# Designing a minibinder for CyaY

The target is the iron-sulfur cluster assembly protein CyaY, from Alphaproteobacteria.

Target sequence: MTIDESGFETLAEQWLERLSRALEAASDDIDVELLGGVLTAELEDGRTFVLNKHAPLRQLWLSSPLSGASHFDHAEGSWRSTRGGRDLASTLVEDFARAGIVLDLER

Starting binder: SEEDADPPEDYKEELLEWAKENADELTEEERERLQKAKAEKASASKMWRLVALLKVAILRRAREARQ

Modelled complex:
Amino acid sequence: MTIDESGFETLAEQWLERLSRALEAASDDIDVELLGGVLTAELEDGRTFVLNKHAPLRQLWLSSPLSGASHFDHAEGSWRSTRGGRDLASTLVEDFARAGIVLDLER
Amino acid sequence: SEEDADPPEDYKEELLEWAKENADELTEEERERLQKAKAEKASASKMWRLVALLKVAILRRAREARQ
Repeated sequence: MTIDESGFETLAEQWLERLSRALEAASDDIDVELLGGVLTAELEDGRTFVLNKHAPLRQLWLSSPLSGASHFDHAEGSWRSTRGGRDLASTLVEDFARAGIVLDLER
Repeated sequence: SEEDADPPEDYKEELLEWAKENADELTEEERERLQKAKAEKASASKMWRLVALLKVAILRRAREARQ
């Protein structure tokens, strides 16, 4: 299912805002900022997650200090891997858990 | 590698063009980081990450200046 550009922008921004709030709730030691369609989450040791909108392909792009680069498109209510890997929520939950942070995206 | 697999290599040229168009908004240190990444032939994945961070830095400075 293909969403249009306006639908992509709305869904992506809503998801990024939800993630930002979840990260703030998960730890006081994460420096989280969402600005200009880019979410950054800097861990206490300086490792930084970057999650950015990529509008030309209607994707979200992740650079994880734990699992590297991944791209996601939106289908049926979720952000799925373009390469058949973990979906976005699972990637973030698992990577933050490896960094000792329990991230709850089900709320 | 997964770091190189998703962004096409010609996307690096778009990122470098953005940097040239926005050079006046970057600090000298930020421009040096871009030049170093280019000289080291950083992957498309590493380059877009750097540019994303620089875009945030520009916007953060603009927000703070607009008090």

Nothing here is measured in a lab: every structure and outcome is a computer prediction.

## Helix 4 and the target's strands

Problem: A52M changes a helix 4 alanine that only grazes the target's V38, V50 and N52. Would this variant bind more weakly than the starting design, or more strongly?

Solution: More strongly, the prediction says, and it becomes the incumbent. Methionine packs against all three residues, probably filling space that alanine leaves empty. The binder's R60 and R63 also gain packing on the target's E33 and L35, respectively.

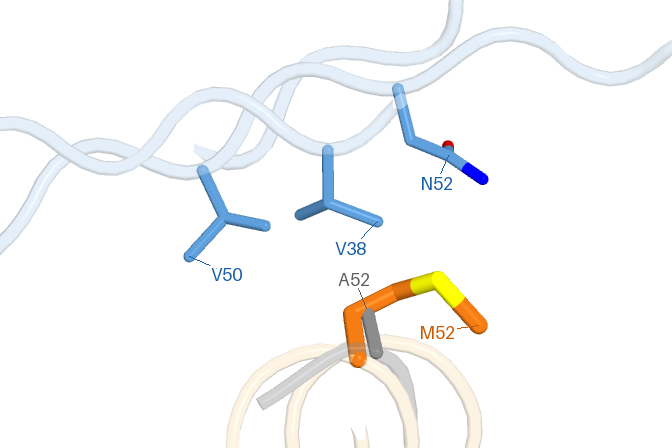
A52M beside target V38, V50 and N52, with the old side chain gray, the new one orange and the target's residues blue. These views use one predicted model apiece and draw its polar contacts as dashes; the text follows the consensus of the predictions, so the two can differ.

Problem: The binder's L59, also on helix 4, rests on the target's L35. Is L59N expected to enhance or reduce affinity?

Solution: It is expected to reduce it sharply. No reliable binding pose emerges, perhaps because a short, polar amide is a poor partner for leucine.

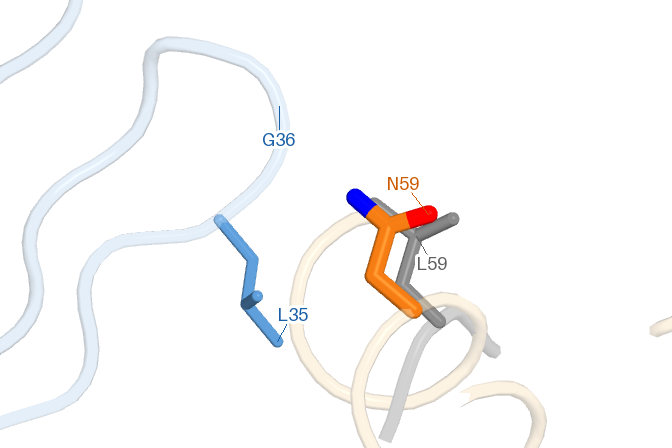
L59N with target L35 and G36.

Problem: The binder's M52 lies against target V38, V50 and N52. Should M52L be considered a gain-of-binding variant?

Solution: No, it loses much of its predicted binding. Leucine keeps V38 and N52 but misses V50, suggesting that methionine's longer, unbranched chain matters.

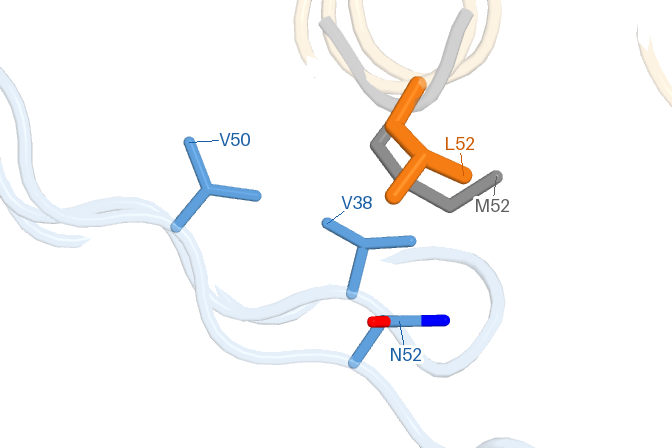
M52L with target V38, V50 and N52.

Problem: R63Q replaces a helix 4 arginine that leans on target L35. How should it rank against the incumbent?

Solution: About level in predicted binding, so R63 stays. Glutamine only brushes L35, which suggests that this contact contributes little.

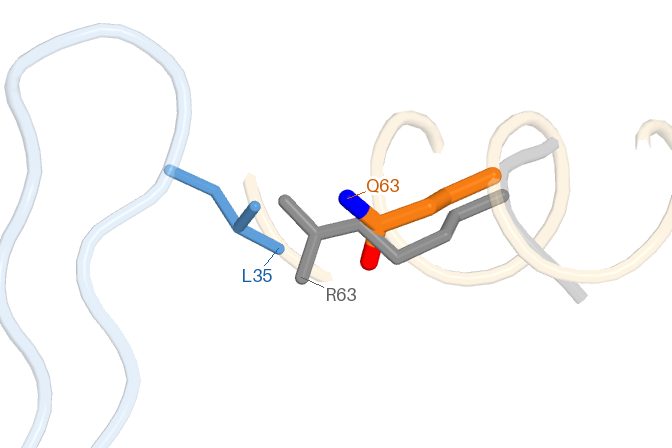
R63Q with target L35.

## Around the target's W61

Problem: The binder's Y11, on helix 2, packs against target H54 and W61. Does Y11N retain, exceed or fall short of the incumbent's binding?

Solution: It falls far short in the prediction. Asparagine still meets W61 but loses H54, and probably cannot replace a broad aromatic face.

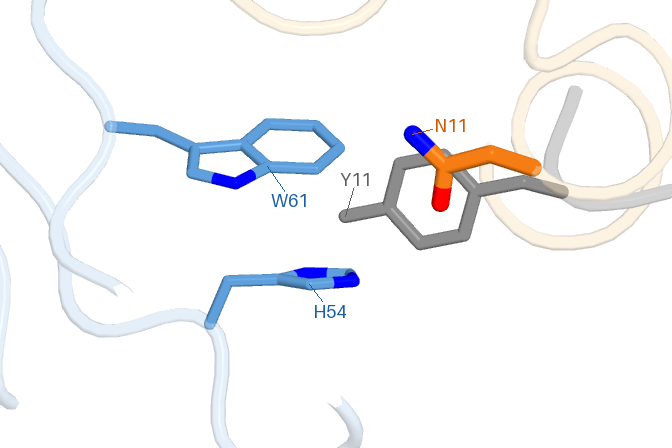
Y11N with target H54 and W61.

Problem: The binder's W48, on helix 4, hydrogen-bonds to target N52 and packs on N52, W61, L62 and S63. Would W48H bind more weakly or more strongly?

Solution: More strongly, by prediction, making it the new incumbent. Histidine keeps the N52 hydrogen bond and the W61 packing but sheds the rest. The smaller ring may fit more comfortably, though the contacts alone don't explain the gain.

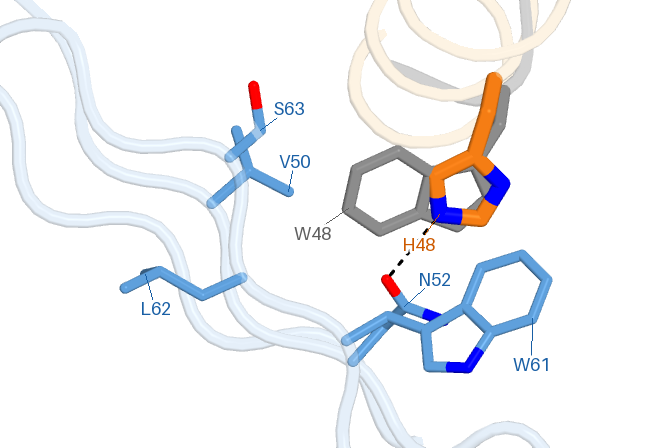
W48H with target V50, N52, W61, L62 and S63.

## The target's V38 and R83

Problem: The binder's V56, on helix 4, sits against target V38. Is V56A expected to enhance or reduce affinity?

Solution: A large reduction is expected, and the binder finds no dependable pose. Trimming two methyl groups likely leaves a gap in the hydrophobic packing.

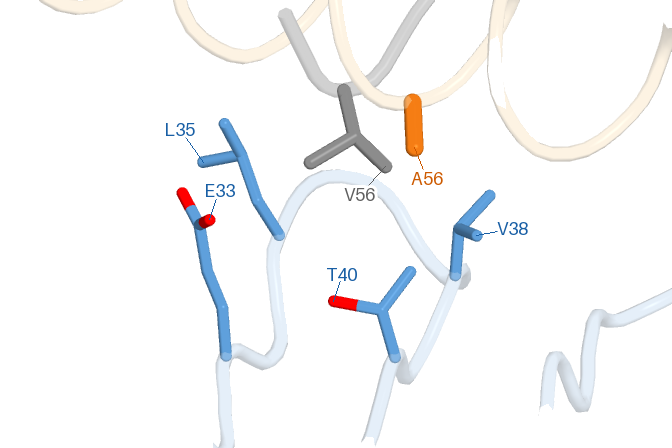
V56A with target E33, L35, V38 and T40.

Problem: The binder's A5, on helix 1, has no consistent contact with the target. Is A5N a gain-of-binding variant?

Solution: No, predicted binding is about unchanged, and A5 stays. Asparagine hydrogen-bonds to and packs on target R83, but an exposed polar contact may do little better than water.

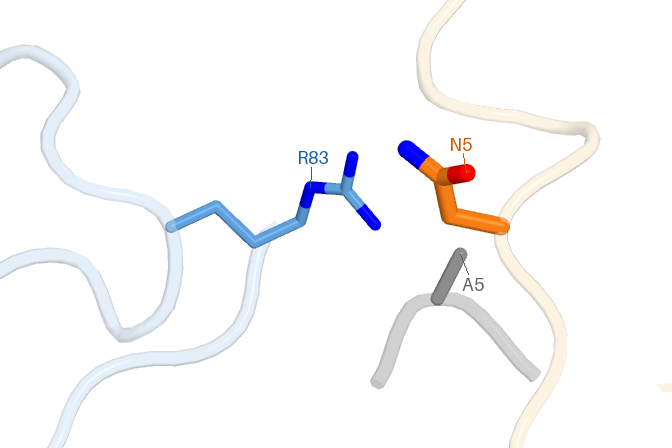
A5N with target R83.

## Along helix 4

Problem: M52V swaps out the binder methionine that spans target V38, V50 and N52. How should it rank against the incumbent?

Solution: Far below it in predicted binding. Like leucine, valine touches V38 and N52 but not V50, again pointing to reach as well as hydrophobicity.

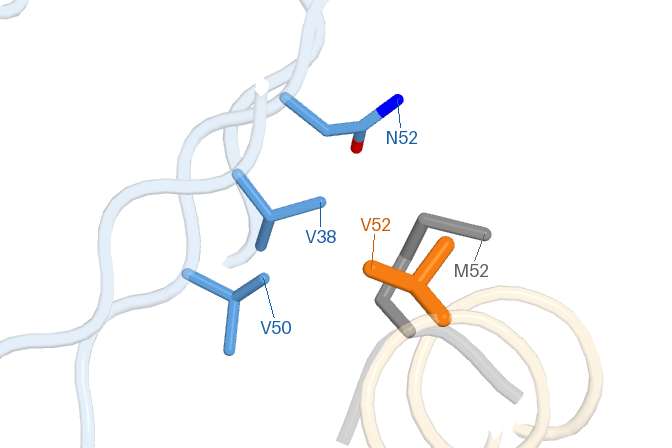
M52V with target V38, V50 and N52.

Problem: V56Q puts glutamine where the binder's valine meets target V38. Does it retain, exceed or fall short of the incumbent's binding?

Solution: It is predicted to fall far short. Glutamine hydrogen-bonds to target T40 and the backbone of E33 and V38, and packs on E33, L35 and T40. These additions apparently cannot replace valine's snug nonpolar fit against V38.

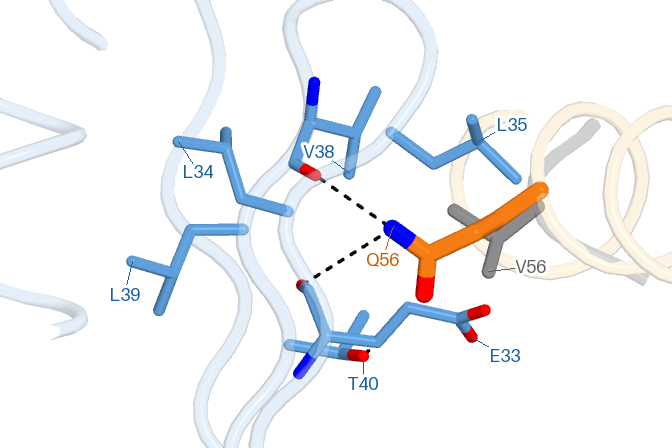
V56Q with target E33, L34, L35, V38, L39 and T40.

Problem: L59R replaces the binder leucine that rests on target L35. Would the variant bind more weakly or more strongly?

Solution: Much more weakly, according to the prediction. Arginine touches both L35 and G36, but its charged tip probably suits this nonpolar spot poorly.

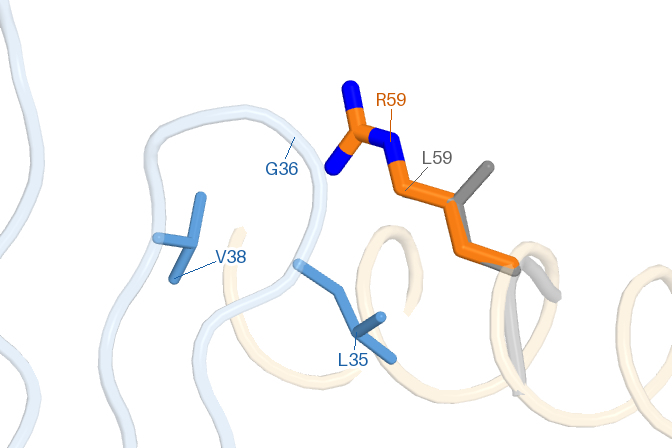
L59R with target L35, G36 and V38.

Problem: The binder's R60, on helix 4, forms a salt bridge with target E33. Is R60Y expected to enhance or reduce affinity?

Solution: It is expected to reduce it greatly, with no trustworthy pose. Uncharged tyrosine cannot form the salt bridge, which is the likely cause.

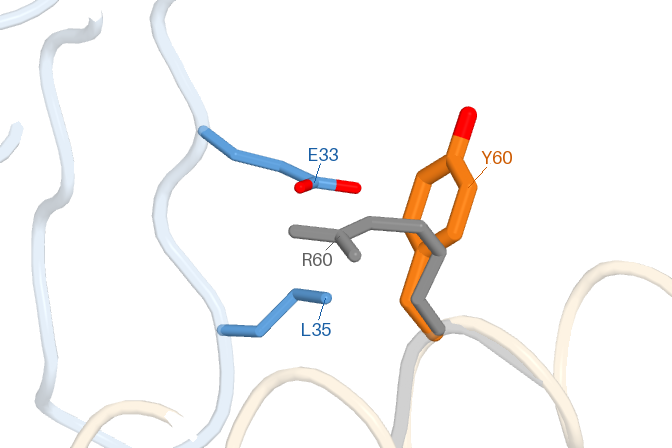
R60Y, overlaid on the earlier design's pose, with target E33 and L35.

## The target's aromatic and hydrophobic patches

Problem: Y11L replaces the binder tyrosine lying on target H54 and W61. Should it count as a gain-of-binding variant?

Solution: No, it suffers a large predicted loss, and its placement becomes uncertain. With both asparagine and leucine faring badly, the position seems to need a large, flat ring.

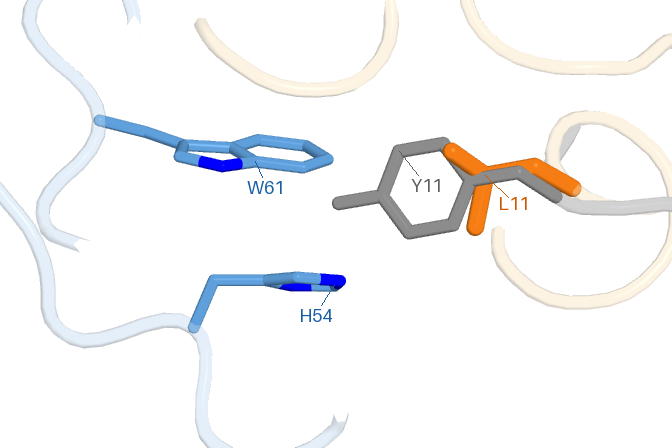
Y11L, overlaid on the earlier design's pose, with target H54 and W61.

Problem: L59Q puts glutamine in place of the binder leucine facing target L35. How should it rank against the incumbent?

Solution: Below it in predicted binding, though the drop is milder than with asparagine or arginine. Glutamine still packs on L35, and the binder's D4 gains a backbone hydrogen bond to target R83. All three substitutions suggest that L35 prefers a nonpolar partner.

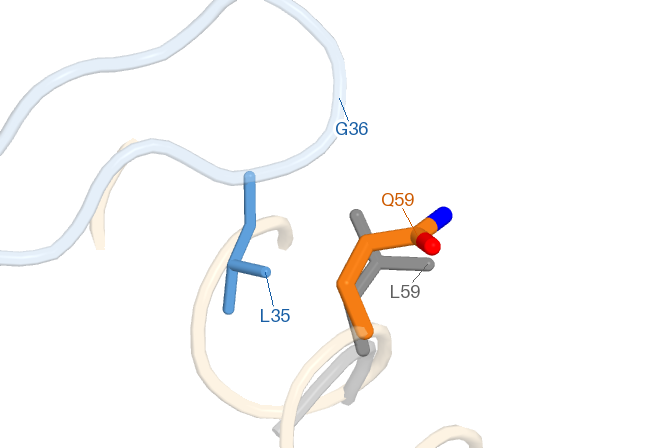
L59Q with target L35 and G36.

Problem: The binder's L53, on helix 4, packs against target V50. Does L53D retain, exceed or fall short of the incumbent's binding?

Solution: Its predicted binding falls far short, with no convincing pose. Aspartate likely gives up hydrophobic packing while pressing a charge against valine.

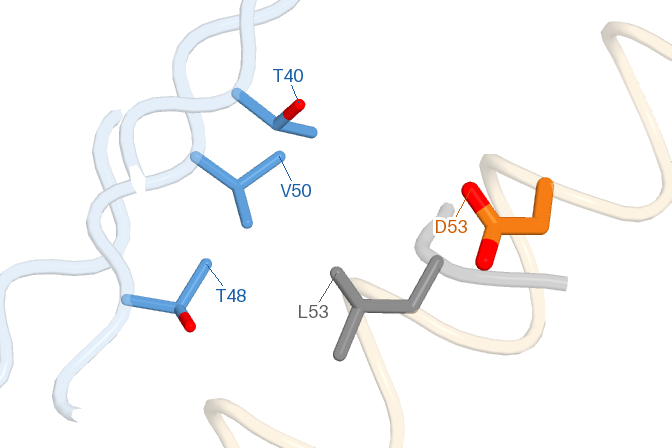
L53D with target T40, T48 and V50.

Problem: The binder's P7, in the loop after helix 1, only skims target W61. Would P7Y bind more weakly or more strongly?

Solution: More strongly, by prediction, and it takes over as the incumbent. Tyrosine packs on target W61, A69 and H71, its ring probably covering surface that proline cannot. The binder's D6 gains packing and a backbone hydrogen bond with H71, while its R49 stops packing on target V50.

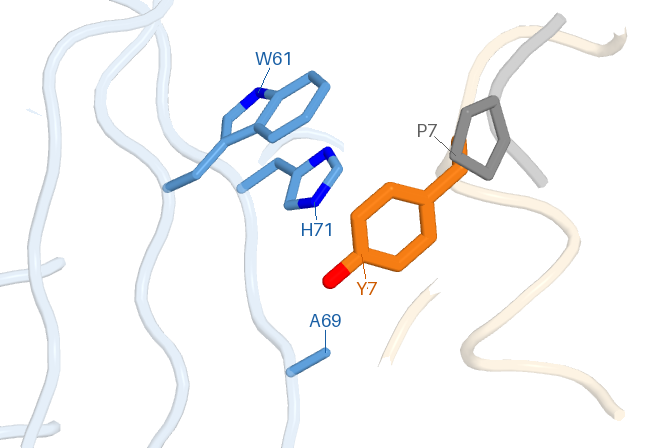
P7Y with target W61, A69 and H71.

## What CyaY wants from a binder

The best design carries A52M+W48H+P7Y and is predicted to bind far better than the starting one, with a confidently modelled interface.

Final binder: SEEDADYPEDYKEELLEWAKENADELTEEERERLQKAKAEKASASKMHRLVMLLKVAILRRAREARQ

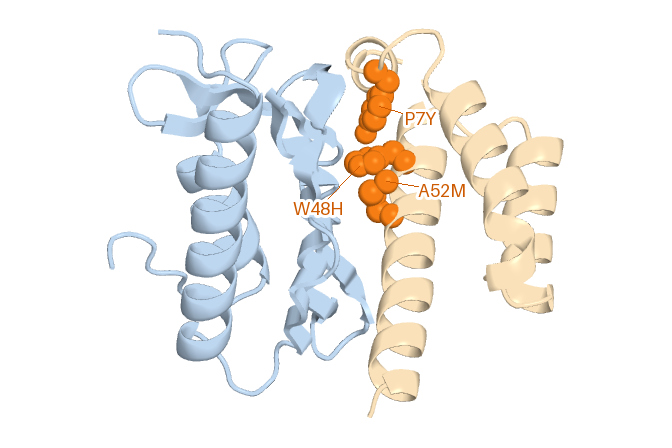
The whole final complex, with the target pale blue, the binder pale orange and the side chains that differ from the start as orange spheres.

Along helix 4, the predictions favor a well-fitted hydrophobic stripe: M52 reaching across target V38, V50 and N52, L53 on target V50, V56 on target V38, and L59 on target L35. Beside it, they favor a positively charged R60 paired with target E33.

Around the target's W61, they favor rings: tyrosines at binder positions 7 and 11, and histidine over tryptophan at 48, where it hydrogen-bonds to target N52. Binder positions 5 and 63 look more forgiving, though each is tested with only one mutation.

The predictions argue against polar or charged side chains in the stripe, shorter branched ones at 52, shrinking V56, and removing the ring at 11 or the charge at 60. Extra hydrogen bonds alone bring no assured gain.